Designing a minibinder against a bacterial hexapeptide-repeat transferase

A lone phenylalanine stood out in the binding site of this target, a bacterial hexapeptide-repeat transferase. It lay in a loop far along the chain from the rest of the site, which consisted mostly of short strands and loops near the N-terminus.

Target sequence: MHLSTGPEGRLVLGERVFLNSGVVVSAQRSIEIGDDCKIGDMTALYDSNFHQIEEGAEVGVAPVRLGRNVWLGRGVVVLPGVTIGDHSVVGAGSVVTAAIPPGVLAAGNPARVLRPLRCSEAFRRR

Starting binder, 77 residues: RKFDLTGFIHYHIDDDGRLFIYDEDGELLFIVDVNVRESELVIERLSKDRLRISDKDGNSVTLDEDTPPGVYKLKKQ

Computed backbone of the complex, before any changes:
């Protein structure tokens, strides 16, 4: 895995967070990963676009936050400003462009909620 | 030797949960001897040239461009 912070960045890793091989987390402003998250191989979390999208626009920078017990599959991309609620799962290869509510399975590019998951408050993935 | 903390700082967590800290050019600056797998890890860029590593219990270490390379532990502040 490869973690980085820009000159004003903040990075929080909760307890028992698992970051698999090739995971990239790069915080220009703030990225927080809650307790018990599992981040699959080659998944990337960025809170900055690094470049203007067009003339006159600012570089997009917005915090990224994962709740507790989130599972990101292999090769997921999480874009700036995304929150992913507690207990949610994001399928392999997904691109997350908008908030994911807690307790759901989401997947795709762009990711969409596919169905709710059965998760008690105390549930933690093996 | 002088360390450049003004750019991106890179981090690696080894199998023992220790935090390795590198400058933008890949030069190893610090090792924070803490088990990050069993504790919350907070990394904060306090300014262009100051970096703080802390846990949920208020233990921390602050590292800057005058801090010698080496191994550091979190302390109650």
């Amino acid at each position: 895995m490869h973690l980085s912070t820009g000159p004003e960045g903040r990075l929080v890793l909760g307890e028992r967070v698992f970051l698999n091989s090739g995971v990239v987390v790069s915080a220009q402003r703030s990225i927080e990963i809650g307790d018990d998250c599992k981040i699959g191989d080659m998944t990337a979390l960025y809170d900055s676009n690094f470049h203007q999208i067009e003339e006159g626009a600012e570089v997009g920078v917005a915090p990224v936050r994962l709740g507790r017990n989130v599972w990101l599959g292999r090769g997921v991309v999480v874009l700036p400003g995304v929150t992913i609620g507690d207990h949610s799962v994001v399928g392999a290869g997904s691109v997350v462009t908008a908030a994911i509510p807690p307790g759901v399975l989401a997947a795709g590019n762009p990711a969409r909620v596919l169905r709710p998951l059965r998760c008690s408050e105390a549930f933690r993935r093996r | 030797r002088k360390f450049d903390l003004t750019g991106f700082i890179h981090y690696h967590i080894d199998d023992d949960g220790r935090l390795f800290i590198y400058d933008e050019d890949g030069e190893l600056l610090f090792i924070v001897d803490v088990n990050v797998r069993e504790s919350e890890l907070v990394i904060e860029r306090l300014s262009k040239d100051r970096l703080r590593i802390s846990d949920k219990d208020g233990n921390s270490v602050t590292l800057d461009e005058d801090t010698p390379p080496g191994v550091y532990k979190l302390k109650k502040q």

All structures and outcomes were computed rather than measured, with the effect of each mutation inferred from a predicted interface.

The starting binder used two strands to make backbone hydrogen bonds with the target. Strand 1 paired with target L3 and T5, and strand 4 with target G9, L11 and L13. From the binder's loops, F8 reached the lone phenylalanine, target F50, and K56 formed a salt bridge with target E15. Each round mutated the baseline, meaning the best binder so far, and was compared with it.

1. The mutations were E to S at position 38 and I to Y at position 43. Loop residue E38 had grazed target E15, while I43 on strand 4 had paired with and rested against target L11. Predicted binding with these mutations worsened, and they were dropped. Both new residues kept the old contacts, but binder L41 lost its packing against target L13 and binder E40 gained contact with target G14. The bulkier tyrosine may have shifted the strand.

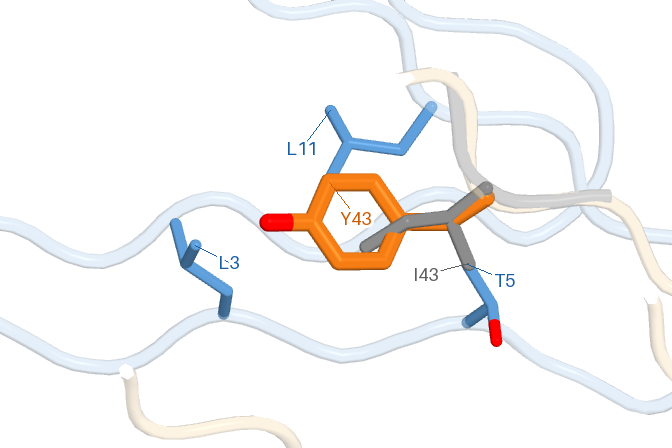
I to Y at position 43 beside target L3, T5 and L11, with the old side chain in gray, the new one in orange and target residues in blue. Only one of the repeated predictions is pictured each time, with dashes for its possible hydrogen bonds; some don't hold up in repeat predictions, and the text doesn't count them.

2. This round combined E to Q at position 38, E to L at position 40 and K to I at position 56. Among these loop residues, E38 had brushed target E15, E40 had lain against target V12, and K56 had made the salt bridge. The set was predicted to impair binding severely and was discarded. L40 still met target V12, but Q38 had no stable contact and I56 hardly reached target E15. Loss of the charge pair was a likely cause.

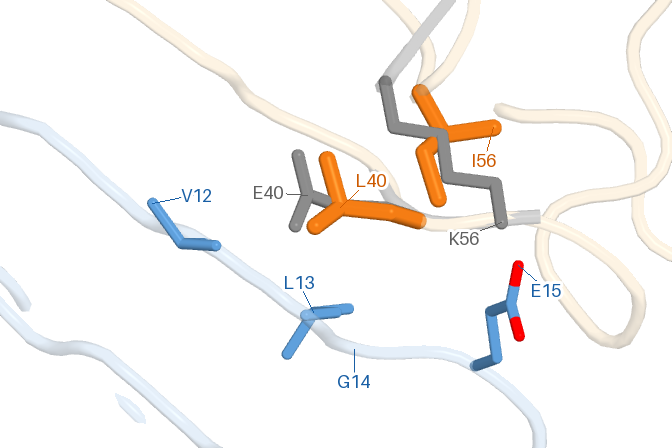
E to L at position 40 and K to I at position 56, with target V12, L13, G14 and E15.

3. Next came Y to R at position 11 and L to I at position 41. Y11 on strand 1 had covered target L3, S4 and T5, hydrogen bonding to L3 and T5, and L41 on strand 4 had paired with and leaned on target L13. Once these were introduced, the design became a far weaker binder in the prediction, so the baseline stood. No reliable bound arrangement emerged, perhaps because arginine could not replace the tyrosine's flat packing surface.

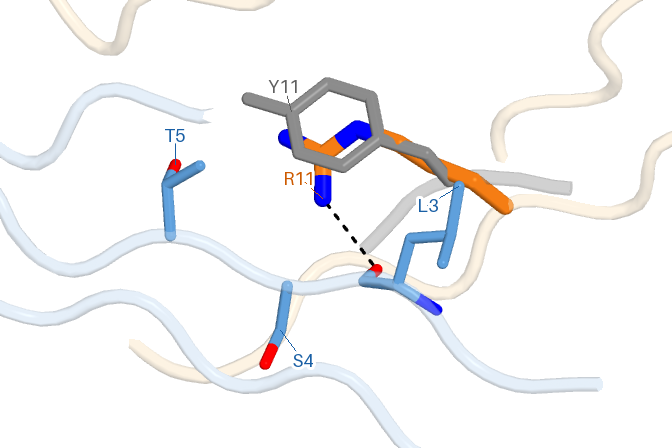
Y to R at position 11, with target L3, S4 and T5.

4. The mutations were Y to L at position 11, R to H at position 45 and K to N at position 56. Y11 had covered target L3 to T5, R45 on strand 4 had run along target T5 to G9, and K56 had paired with target E15. Modelled binding after these changes deteriorated sharply, and none was kept. The binder could not be placed with confidence. Three separate contact regions had changed, so no single mutation could be blamed.

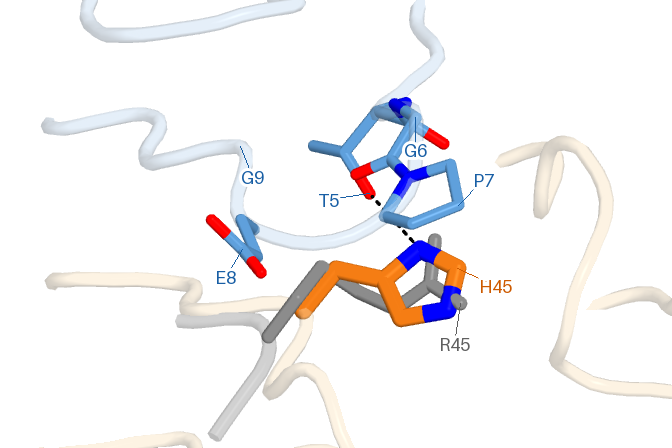
R to H at position 45, with target T5 through G9.

5. This round made T to Y at position 6, Y to L at position 11 and I to W at position 43. Loop residue T6 had skimmed target P7, while Y11 and I43 had paired with target L3 and L11, respectively. The computed effect was strongly unfavorable, leaving the baseline unchanged. The binder's placement became uncertain, plausibly because one pairing strand lost an aromatic ring while the other had to accommodate a large one.

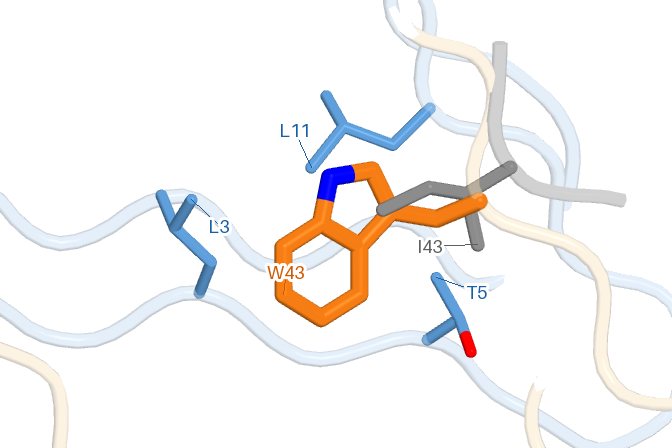
I to W at position 43, with target L3, T5 and L11.

6. The binder received F to V at position 8, I to W at position 13 and V to P at position 42. F8 had touched target T5, G6, Q28 and F50, I13 on strand 1 target M1 and L3, and V42 on strand 4 target V12. Predicted binding with this trio worsened greatly, and it was set aside. There was no dependable complex to inspect. Proline suits strands poorly and valine has less reach than phenylalanine, so either could have contributed.

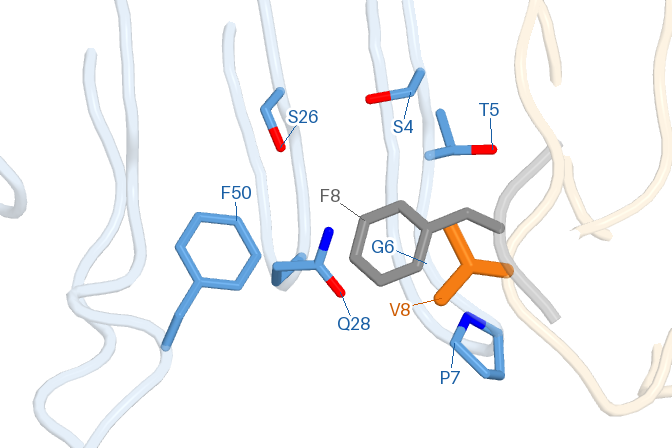
F to V at position 8, with target S4 through P7, S26, Q28 and F50.

7. This round paired L to F at position 41 with K to Q at position 56. L41 had rested on target L13, and K56 on target E15. The pair was expected to impair binding and was not kept. F41 preserved the leucine's contacts, but neutral Q56 only grazed target E15. Binder E40 also met target G14 and came near the like-charged target D35, suggesting an electrostatic cost on top of the lost salt bridge.

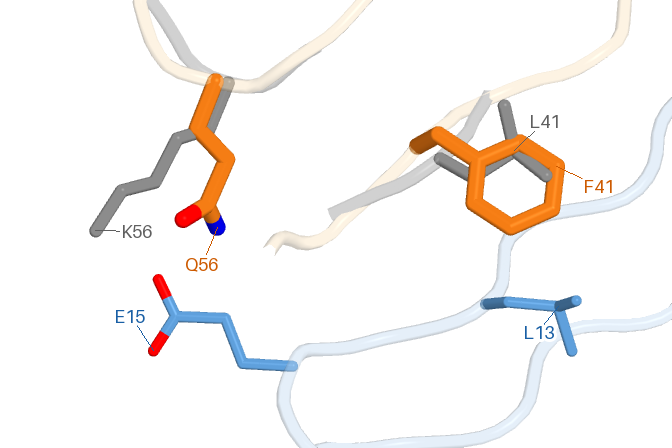
L to F at position 41 and K to Q at position 56, with target L13 and E15.

8. The mutations were Y to M at position 11, I to L at position 43 and R to I at position 45. Y11 and R45 had both hydrogen bonded to target T5, and I43 had sat against target L11. Once they were introduced, the design became a much weaker predicted binder, and the baseline remained. Its position on the target was unresolved. Removing two hydrogen-bonding side chains around target T5 offered one possible explanation.

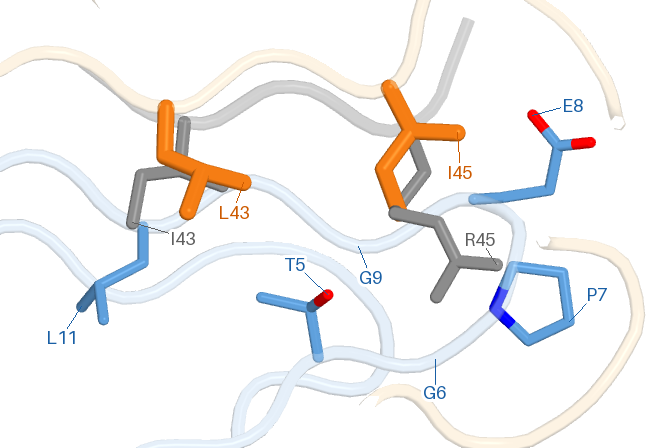
R to I at position 45 and I to L at position 43, with target T5 through G9 and L11.

9. Next were R to G at position 37 and R to Q at position 45. Loop residue R37 had made a backbone hydrogen bond with target R16, and R45 had hydrogen bonded to target T5, G6 and G9. Modelled binding afterward remained comparable, and the baseline was retained. G37 kept the backbone bond, which needs no side chain. Q45 hydrogen bonded to target T5 and paired through its backbone with target E8 and G9, apparently standing in for arginine.

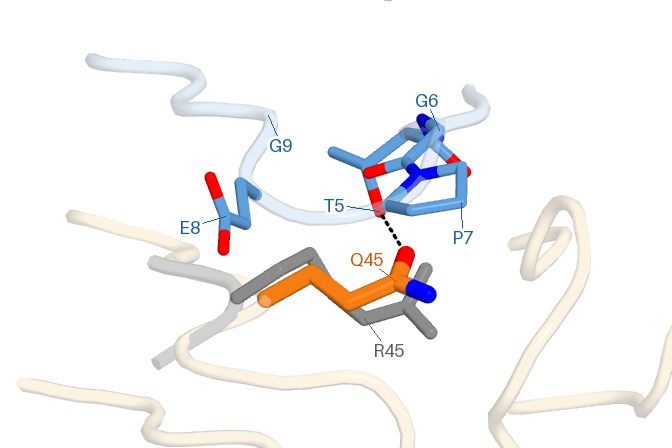
R to Q at position 45, with target T5 through G9.

10. This round combined R to K at position 37, L to W at position 41 and K to R at position 56. The old residues had engaged target R16, L13 and E15, respectively. The prediction was highly unfavorable, and the set was dropped. Yet W41 added contact with target L3, and R56 formed salt bridges with target E15 and D35. K37 lost the backbone bond and binder E40 approached target D35, which may have outweighed those gains.

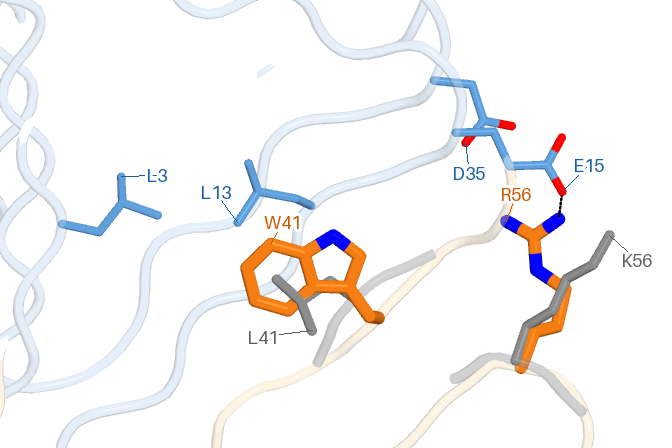
L to W at position 41 and K to R at position 56, with target L3, L13, E15 and D35.

11. The mutations were F to L at position 8 and K to Y at position 56. F8 had reached across to target Q28 and F50, and K56 had paired with target E15. Computed binding with these mutations worsened markedly, so neither was adopted. L8 rested only on target S4, and Y56 left target E15 to skim target R10 and V12. Binder E40 slid from target V12 toward G14 and D35. Both ends of the interface had probably loosened.

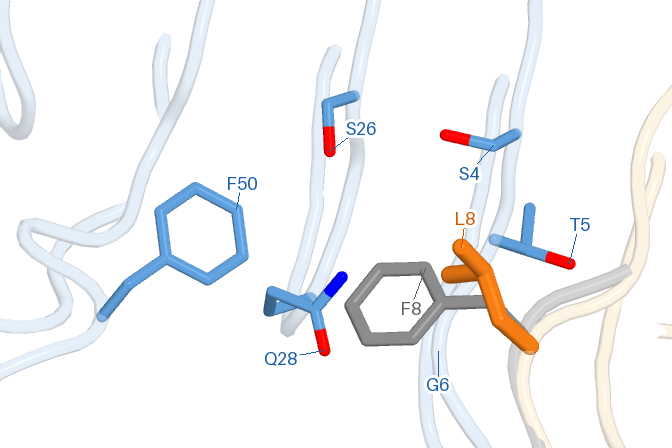
F to L at position 8, with target S4, T5, G6, S26, Q28 and F50.

12. The binder received T to W at position 6, H to L at position 10 and L to F at position 41. T6 had brushed target P7, H10 on strand 1 had hydrogen bonded to target H2, and L41 had leaned on target L13. Together they impaired predicted binding, and the baseline stood. W6 and F41 made no new contacts, while L10 lost the hydrogen bond, a plausible cost. Binder F8 also lost contact with target T5, and binder E40 again neared target D35.

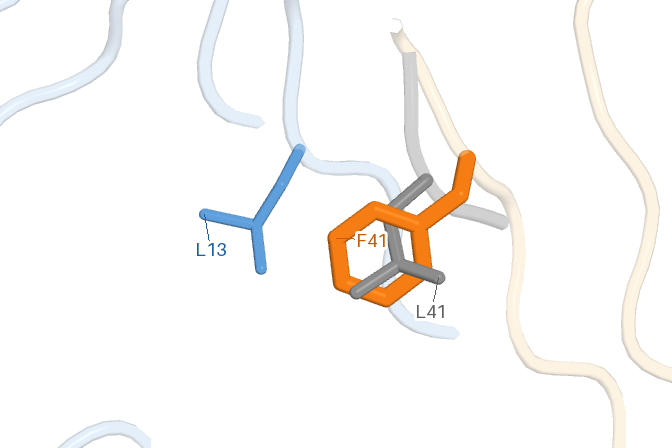
L to F at position 41, with target L13.

13. This round made I to T at position 9 and K to Y at position 56. I9 on strand 1 had paired backbone to backbone with target T5, and K56 had supplied the salt bridge to target E15. Once both were introduced, the design was modelled as a far weaker binder and discarded. No trustworthy placement was found. As in round 11, tyrosine removed the positive charge, although the threonine could also have mattered.

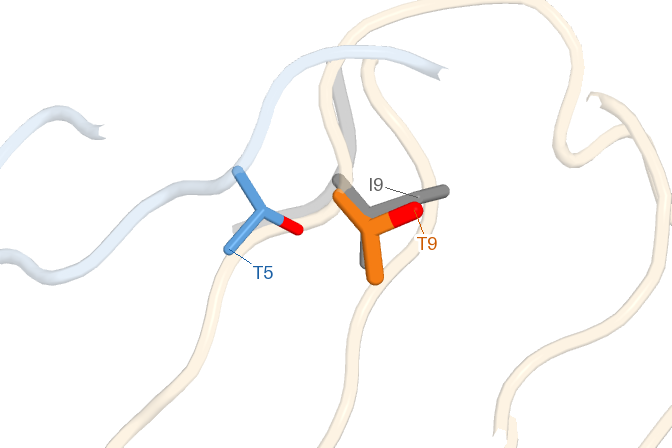
I to T at position 9, with target T5.

14. The mutations were F to W at position 8 and I to L at position 9. F8 had lain against target T5, G6, Q28 and F50, and I9 had paired with target T5. Predicted binding after these changes improved, and this design became the baseline. W8 kept the phenylalanine's contacts and added target S4, S26 and A27, while L9 preserved the backbone bond. The larger ring probably covered this patch better, though it was never tested alone.

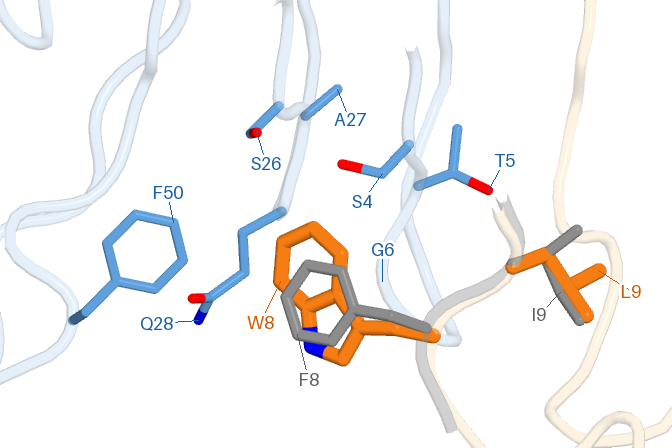
F to W at position 8 and I to L at position 9, with target S4, T5, G6, S26, A27, Q28 and F50.

15. Next came F to Y at position 3, S to T at position 39 and E to R at position 40, all in loops. F3 had made no lasting contact, S39 had grazed target L13 to E15, and E40 had rested on target V12. The computed effect was favorable, and all three joined the baseline. Y3 and T39 behaved like their predecessors, while R40 covered target V12 and G14. However, R40 sat near the like-charged target R10, binder E44 lost a salt bridge to that residue, and binder L41 lost its packing against target L13. The contacts did not clearly explain the gain.

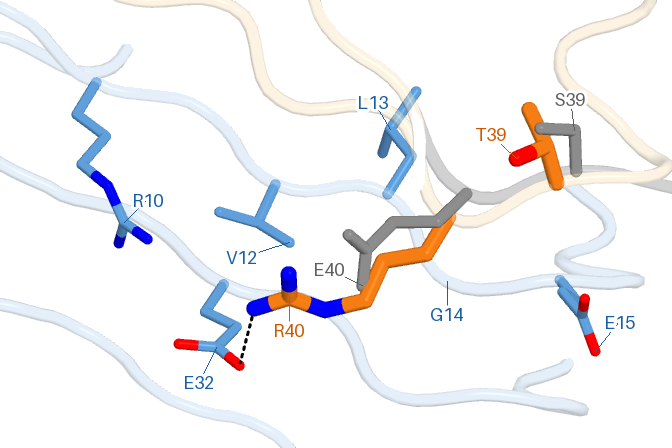
E to R at position 40 and S to T at position 39, with target R10, V12 through E15 and E32.

16. This round combined R to G at position 37, L to I at position 41 and R to Q at position 45. The old residues had made backbone bonds with target R16, L13 and G9, respectively. Predicted binding with these mutations worsened, and the baseline was kept. Those bonds all survived, but Q45 lacked the arginine's contact with target G6. Since the other two mutations had been tolerated in round 9, I41 was a suspect, although the baseline had also changed.

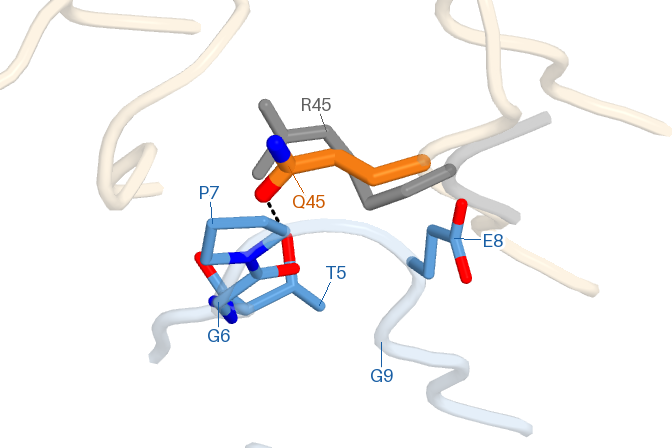
R to Q at position 45, with target T5 through G9.

The best design came from round 15 and was predicted to bind far better than the start. It carried the new residues Y3, W8, L9, T39 and R40.

Final binder: RKYDLTGWLHYHIDDDGRLFIYDEDGELLFIVDVNVRETRLVIERLSKDRLRISDKDGNSVTLDEDTPPGVYKLKKQ

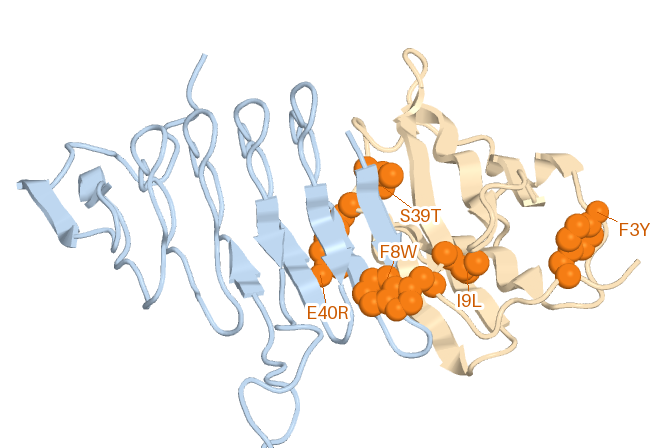
The final complex, with the target in pale blue, the binder in pale orange and the side chains that differ from the start as orange spheres.

The predictions favored a binder that paired with the target's backbone through positions 9 and 11 on one strand and 41, 43 and 45 on another. Among side chains, they favored a large aromatic at position 8, with tryptophan spanning target S4 to F50, along with histidine at 10 beside target H2 and tyrosine at 11 over target L3 to T5. Strand 4 fared best with the aliphatic L41, V42 and I43, followed by a long polar residue at 45, preferably arginine. Lysine at 56 complemented target E15, and the best design had arginine at 40.

The predictions disfavored designs that shrank position 8, replaced Y11 or K56, or put aromatic rings or proline at positions 41 to 43. Because every round changed several residues, these were trends across combinations, and the share of any single mutation remained an inference.